A glutamate near the start of a helix anchors this site on a DUF211 domain-containing protein from Methanosarcina. The starting nanobody gathers around it and extends along the helix, over small side chains and further glutamates, to a neighbouring strand.

Target sequence: MTATKYSAELTSVVTNKLQIAPDDYIDVRIFLEPDSILENVSAELEAKGMKIRTIIEGPDVQVRGSIAVKNLNDINAVAEVDRIEHDHAL

Starting nanobody: QLQLVESGGGLVQAGGSLRLSCTASGSYNYMGWFRQGPGKEREFVAVITNIDGRKYYVDSVKGRFTISRDNAKNTLYLQMNSLKSEDTAVYYCAASVFTSGNYHFYWGKGTRVTVSS

Modelled complex:
Amino acid sequence: MTATKYSAELTSVVTNKLQIAPDDYIDVRIFLEPDSILENVSAELEAKGMKIRTIIEGPDVQVRGSIAVKNLNDINAVAEVDRIEHDHAL
Amino acid sequence: QLQLVESGGGLVQAGGSLRLSCTASGSYNYMGWFRQGPGKEREFVAVITNIDGRKYYVDSVKGRFTISRDNAKNTLYLQMNSLKSEDTAVYYCAASVFTSGNYHFYWGKGTRVTVSS
């Protein structure tokens, strides 16, 4: 719905990159709402331009991958998405 | 290793139609179509889910392309109508397979679609 799903770090990176390289891909990790149907969410995320690399199951289900900076706001509209964080190399 | 075999590509005039097929050798969580036009990155076209048959399309093909599947034949289809020159691309079938902690994405070899004006 809004950029409030972004972590503070992700907000900063997106603000900078959106102006200079909106087509560049950025690595993100997406935390899902409880009881999400993974198949449906994953298909919607891919339809919105996400390249999924890994799905990590556990107390919080995470979808990790990359997406063009210009498309990241479309992920905010996905109802099953709880939080979106920058997934930089450890 | 999941194998995906596409068919149905070809040369067609603008306004024409083609139907692409993709047969999978095994199980998958969902399948879809991607395409790569000349000088462009590979882009999403359409996907259909197995659980409840939800369909998603890139905006540029909505109303013109229809994704469907035949579960008995393990085959995915893309009906492409009202083709435009910008639809010229190699079309790839793709499948997602989830395992615990892992996500795998399998690609076919692609089938070429050329739309002439």
């Amino acid at each position: 719905m809004t950029a409030t799903k972004y972590s503070a770090e992700l907000t900063s990176v997106v603000t900078n990159k959106l102006q200079i390289a909106p087509d560049d891909y950025i690595d993100v990790r997406i935390f899902l709402e409880p009881d999400s149907i993974l198949e449906n969410v994953s298909a919607e995320l891919e339809a919105k331009g996400m390249k999924i690399r890994t799905i990590i199951e556990g107390p919080d289900v995470q979808v990790r991958g990359s997406i063009a900076v210009k498309n990241l706001n479309d992920i905010n509209a996905v109802a099953e998405v709880d939080r979106i964080e920058h997934d930089h190399a450890l | 290793q999941l194998q995906l075999v596409e068919s149905g590509g070809g040369l067609v005039q603008a306004g024409g139609s083609l139907r692409l097929s993709c047969t999978a050798s095994g199980s998958y969580n969902y399948m879809g179509w991607f395409r790569q036009g000349p000088g462009k990155e590979r882009e999403f076209v359409a996907v259909i889910t197995n659980i409840d048959g939800r369909k998603y399309y890139v905006d540029s093909v909505k109303g013109r392309f229809t994704i469907s599947r035949d579960n008995a034949k393990n085959t995915l289809y893309l009906q492409m109508n009202s083709l435009k020159s910008e639809d010229t691309a190699v079309y790839y079938c793709a499948a997602s397979v989830f395992t615990s902690g892992n996500y795998h994405f399998y690609w076919g070899k692609g089938t070429r679609v050329t739309v002439s004006s």

That glutamate is the target's Glu39. Residues are numbered sequentially along each chain, not by an antibody scheme. All structures and outcomes here come from computation, not measurement. Each round mutates the best design so far, called the parent.

## Round 1: Y30R, I51N

The binder's Tyr30 lies across target Glu39, Ser42, Ala43 and Glu46, hydrogen-bonding to the last. Its Ile51 touches target Ile37 and makes a backbone hydrogen bond to Glu39. With Y30R and I51N, predicted affinity falls steeply. The variant cannot be placed reliably, perhaps because both replacements give up nonpolar packing surface.

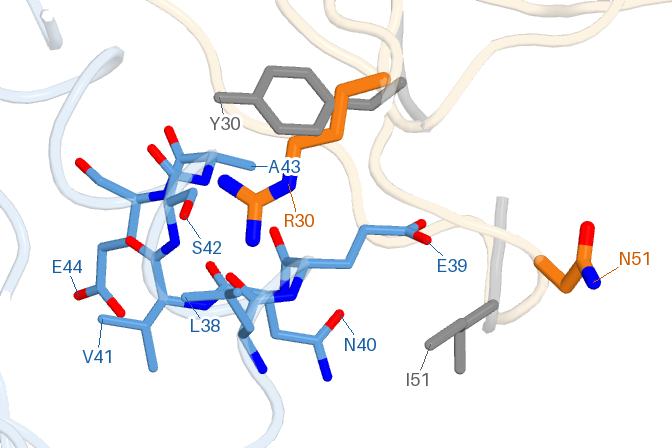
Y30R and I51N laid onto the parent's pose, with old side chains gray, new ones orange and target residues Leu38 to Glu44 blue. Dashes in these pictures mark polar contacts in a single prediction; the discussion ignores those that don't recur across predictions.

## Round 2: S96A, F98I, G101F

S96A and G101F replace residues that only graze the target, while F98I replaces a ring resting on target Leu38, Glu39 and Ile55. The variant comes out ahead in the prediction and becomes the parent. Ala96 has no lasting contact, Ile98 keeps target Leu38, and Phe101 reaches target Glu57. The loop may fit better, but no single mutation can be credited.

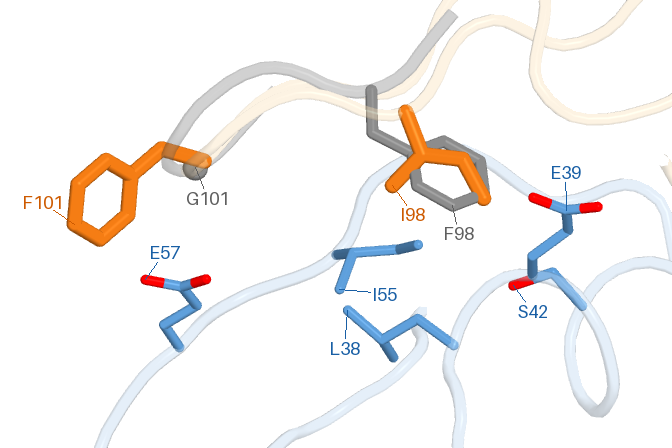
F98I and G101F near target Leu38, Glu39, Ile55 and Glu57.

## Round 3: N29T, S100K, F101T

N29T replaces a hydrogen-bond partner of target Glu39, while S100K and F101T alter residues that respectively brush and press against target Glu57. The score is essentially level, and the parent stays. Thr29 touches Glu39 without the bond, and Lys100 and Thr101 only skim the target. Added packing by the binder's Tyr30 may compensate.

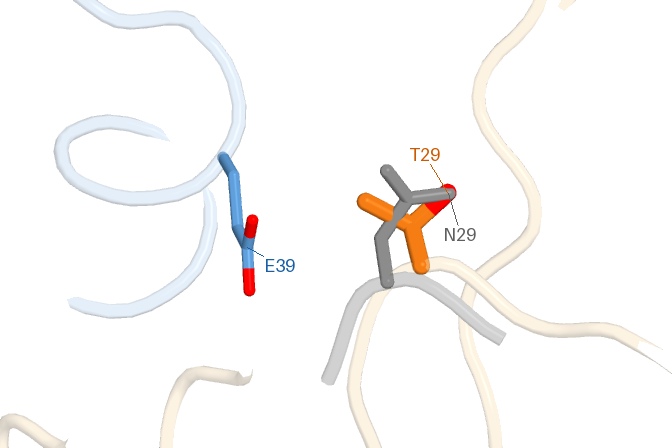
N29T beside target Glu39.

## Round 4: Y30A, T49Y

Y30A removes the ring over target Ser42 and Ala43, and T49Y enlarges a residue touching target Glu39. The calculation strongly disfavors the pair. No dependable pose emerges; a cavity at binder position 30, crowding at 49, or both could be responsible.

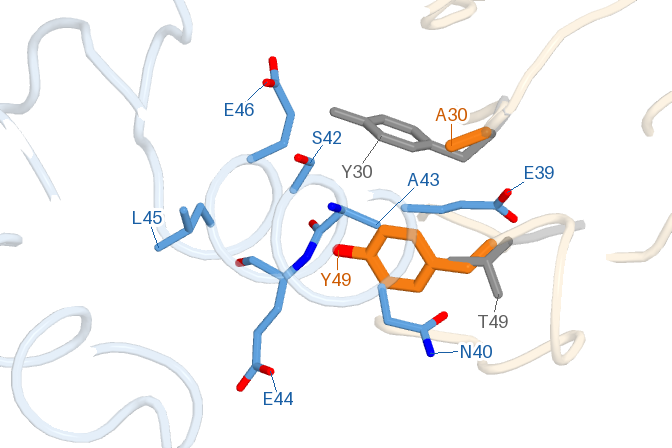
Y30A and T49Y laid onto the parent's pose along target residues Glu39 to Glu46.

## Round 5: F101G, Y103S

F101G removes the ring against target Glu57. Y103S removes one that covers target Ile52 and Ile55 and hydrogen-bonds to Glu46. This variant is expected to be a weaker binder. Both small replacements merely brush the strand around target Thr54 and Ile55. Losing the tyrosine's link between helix and strand is a plausible cost, though it is not tested alone.

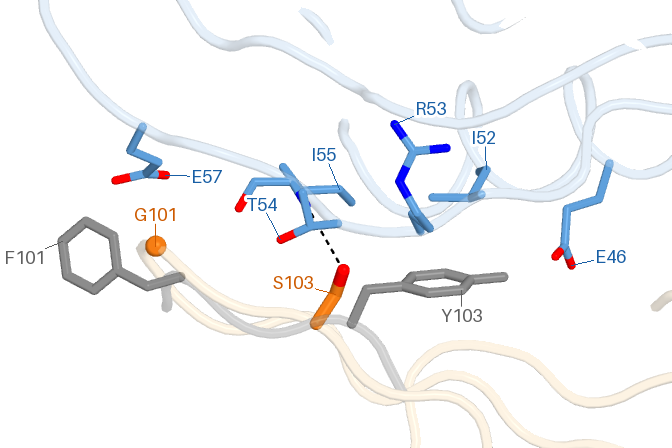
F101G and Y103S near target Glu46, Ile52, Ile55 and Glu57.

## Round 6: N50S, Y56F, F101N

N50S changes a residue with a backbone hydrogen bond to target Glu39. Y56F removes a hydroxyl bonded to target Glu44, and F101N replaces the ring on target Glu57. Predicted affinity hardly moves, so the parent is kept. Ser50 retains the backbone bond, Phe56 covers target Ala43, Glu44 and Ala47, and Asn101 bonds to the Glu57 backbone. The lost hydroxyl seems dispensable or compensated.

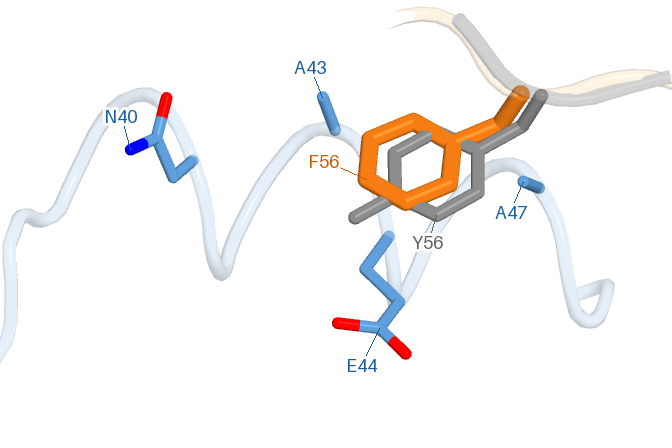
Y56F beside target Asn40, Ala43, Glu44 and Ala47.

## Round 7: F105R

The binder's Phe105 rests against target Glu46. F105R alone is superior by the score and is carried forward. Arg105 forms a salt bridge with Glu46, which the binder's Phe34 now also touches. A positive guanidinium group probably suits this carboxylate better than a nonpolar ring does.

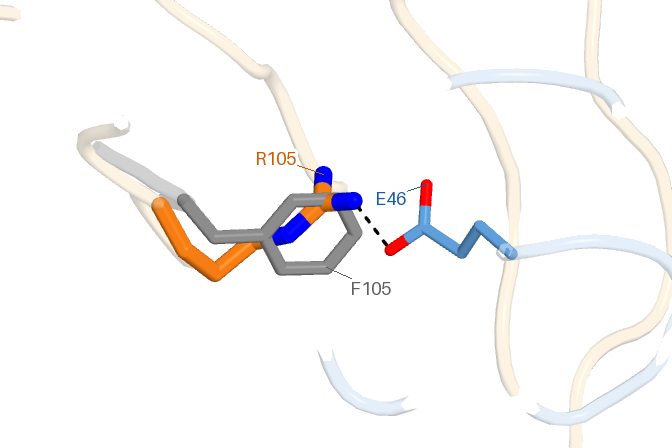
F105R beside target Glu46.

## Round 8: T49K, S100K

T49K puts lysine where threonine meets target Glu39, and S100K adds another at a position with no stable contact. The variant comes out far behind in the prediction, with no trustworthy pose. S100K was tolerated in round 3, so suspicion falls on Lys49, which may be too long for the space despite the nearby negative charge.

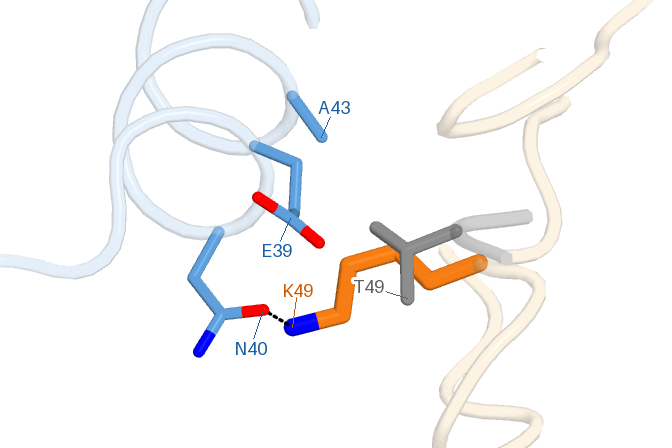
T49K near target Glu39, Asn40 and Ala43.

## Round 9: D52N, I98Y

D52N neutralizes a hydrogen-bond partner of target Asn40, and I98Y enlarges a residue lying on target Leu38 and Ile55. Predicted affinity falls. Asn52 only grazes Asn40, while Tyr98 keeps the packing and bonds to the backbone of target Glu39. The binder's Asn29 loses its packing on Glu39. Either mutation could be the cause.

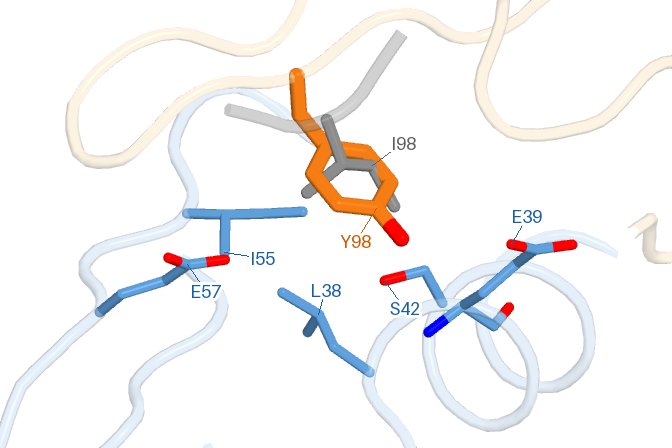
I98Y among target Leu38, Glu39, Ser42 and Ile55.

## Round 10: I98Y

I98Y now comes alone, again replacing the isoleucine on target Leu38 and Ile55. It is inferior to the parent by the score. The bond to the backbone of target Glu39 reappears, as does the loss of packing by the binder's Asn29. Tyrosine is thus costly by itself, possibly because its bulk disturbs neighbours more than a new hydrogen bond repays.

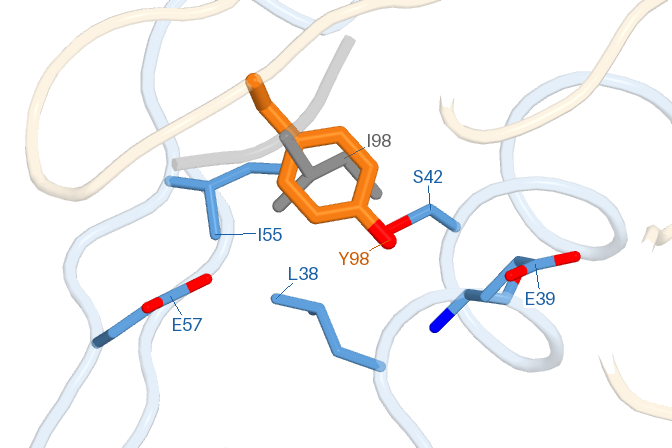
I98Y with target Leu38, Glu39, Ile55 and Glu57.

## Round 11: Y30F, I51V, Y56W

Y30F removes the hydroxyl bonded to target Glu46, I51V shortens the residue on target Ile37 and Glu39, and Y56W widens the ring over target Glu44 and Ala47. The calculation shows no real preference, and the parent remains. Phe30 and Val51 preserve the earlier packing, and Trp56 adds target Asn40 and Ala43. Keeping the general shape and character of these side chains appears sufficient.

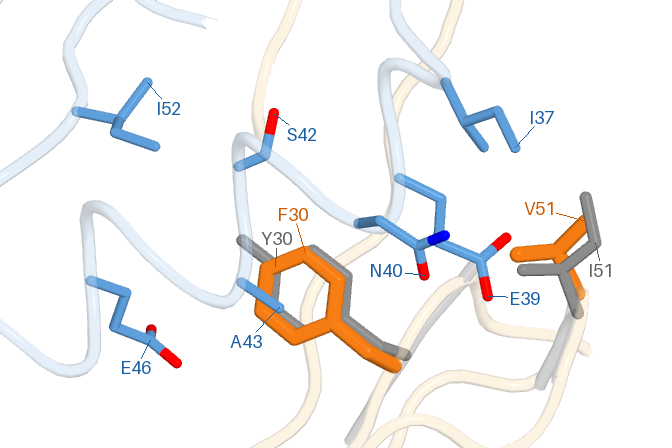
Y30F and I51V near target Ile37, Glu39, Ser42, Ala43 and Glu46.

## Round 12: N29Y, R105N

N29Y enlarges a residue touching target Glu39, and R105N replaces the arginine paired with target Glu46. The result is disfavored by the calculation. Tyr29 bonds to the Glu39 backbone, and Asn105 offers Glu46 a neutral hydrogen bond. The missing salt bridge may explain this, though the binder's Ile98 and Tyr103 also lose some packing.

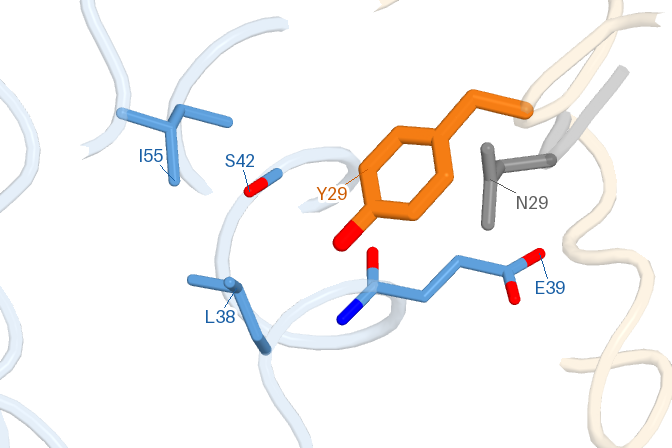
N29Y near target Leu38, Glu39, Ser42 and Ile55.

## Round 13: F101N

In the current parent, the binder's Phe101 only brushes target Ile55. F101N leaves predicted affinity about where it was and is not kept. Asn101 hydrogen-bonds to the backbone of target Glu57, but an exposed bond may gain little over bonding to water.

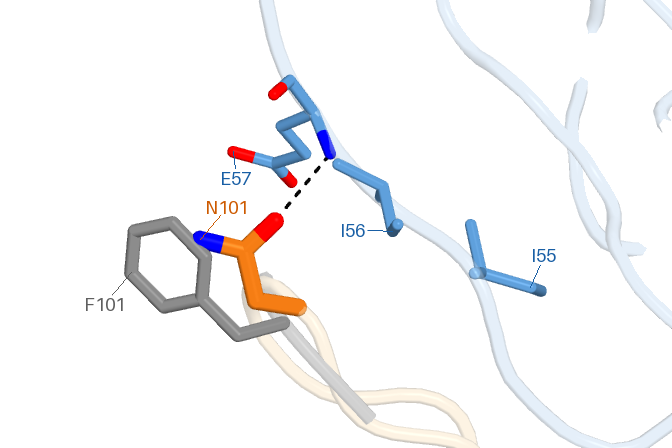
F101N beside target Ile55, Ile56 and Glu57.

## Round 14: F101H

F101H puts a smaller, polar ring in place of that glancing contact with target Ile55. The prediction is roughly a tie, and the parent stands. His101 skims target Thr54 and Ile55, suggesting again that this side chain contributes little in this parent.

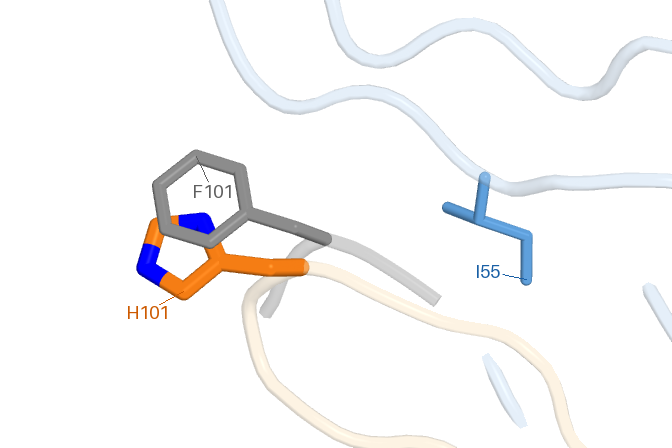
F101H beside target Ile55.

## Round 15: V47E, N50S, R105T

V47E introduces a charge where valine meets target Ala43. N50S changes the residue backbone-bonded to target Glu39, and R105T removes the salt bridge to target Glu46. A much weaker binder is expected, and no convincing pose is found. Burying a carboxylate against an acidic helix while removing a positive charge is a likely reason, though the effects are not separated.

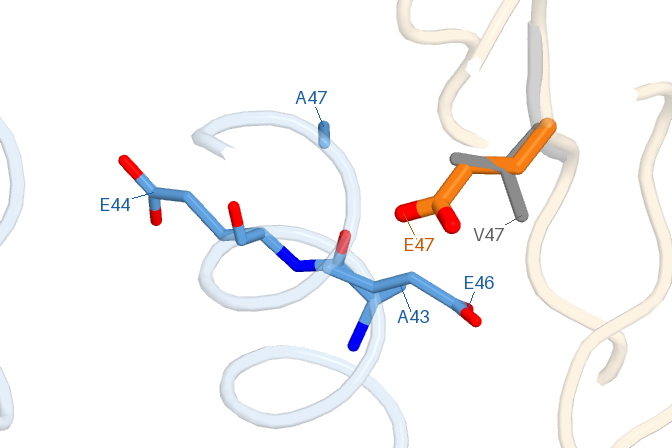
V47E laid onto the parent's pose near target Ala43, Glu44, Glu46 and Ala47.

## Round 16: Y30R, V47M, I98H

Y30R replaces the tyrosine facing target Ser42, Ala43 and Glu46. V47M lengthens another partner of Ala43, and I98H puts a polar ring at the contact with target Leu38 and Ile55. By the score, the combination is far inferior. Its placement is too uncertain for contacts to explain why, although it shares Y30R with round 1.

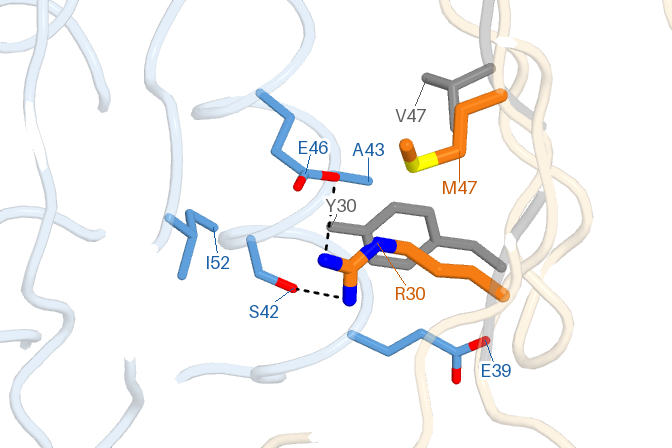
Y30R and V47M near target Glu39, Ser42, Ala43 and Glu46.

## Round 17: Y30R

Y30R by itself replaces the ring that covers target Ser42 and Ala43 and bonds to Glu46. Predicted affinity falls sharply, and the pose is again unresolved. This mutation would be enough to account for rounds 1 and 16. Despite the surrounding glutamates, this stretch of small residues seems to need a flat ring more than a flexible positive side chain.

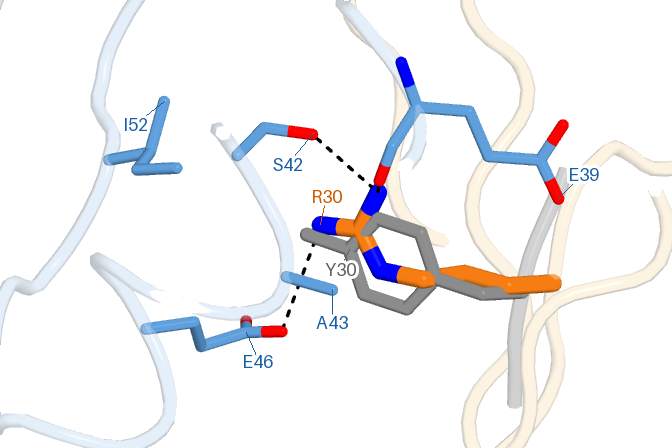
Y30R facing target Glu39, Ser42, Ala43, Glu46 and Ile52.

## Round 18: T49V, S100G

T49V exchanges a hydroxyl for a methyl group next to target Glu39, and S100G removes a side chain without a steady partner. The calculation favors the pair, which is kept. Val49 touches target Glu39 and Asn40, and Gly100 grazes target Leu38. The binder's Tyr30 and Ile98 gain packing, while its Asn50 and Phe34 lose their contacts with Glu39 and Glu46, respectively. Valine may fit more snugly, or glycine may relax its loop.

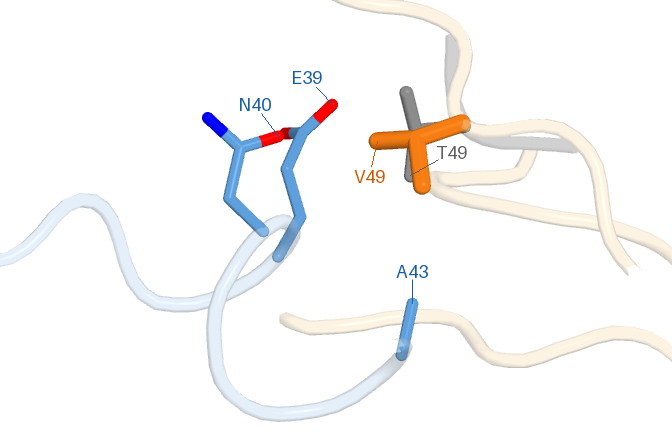
T49V beside target Glu39, Asn40 and Ala43.

## What the target asks of a binder

The best design is that of round 18, carrying T49V, S96A, F98I, S100G, G101F and F105R. It comes out far ahead of the start in the prediction, with moderate confidence in the modelled interface.

Final nanobody: QLQLVESGGGLVQAGGSLRLSCTASGSYNYMGWFRQGPGKEREFVAVIVNIDGRKYYVDSVKGRFTISRDNAKNTLYLQMNSLKSEDTAVYYCAAAVITGFNYHRYWGKGTRVTVSS

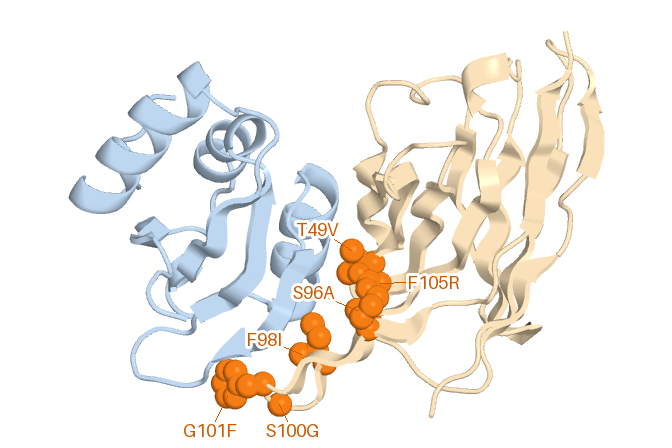
The final complex, with the target pale blue, the binder pale orange and side chains that differ from the start as orange spheres.

The predictions favor a binder that covers the target helix with rings and compact side chains. An aromatic residue at binder position 30 lies over target Ser42 and Ala43, and another at 56 over Glu44 and Ala47. Small branched residues at binder positions 47, 49 and 51 fit against target Ala43, Glu39 and Ile37. The binder's Ile98 and Tyr103 cover target Leu38, Ile52 and Ile55, with Tyr103 also bonding to Glu46. Binder position 101 appears permissive, although its phenylalanine packs broadly in the final model.

Positive charge is favored where it can pair directly, as binder Arg105 does with target Glu46. The predictions argue against arginine at binder position 30 and tyrosine at 98. Less directly, from combined mutations, they also disfavor long or bulky residues at 49, an acid at 47, and small replacements at 30, 103 or 105.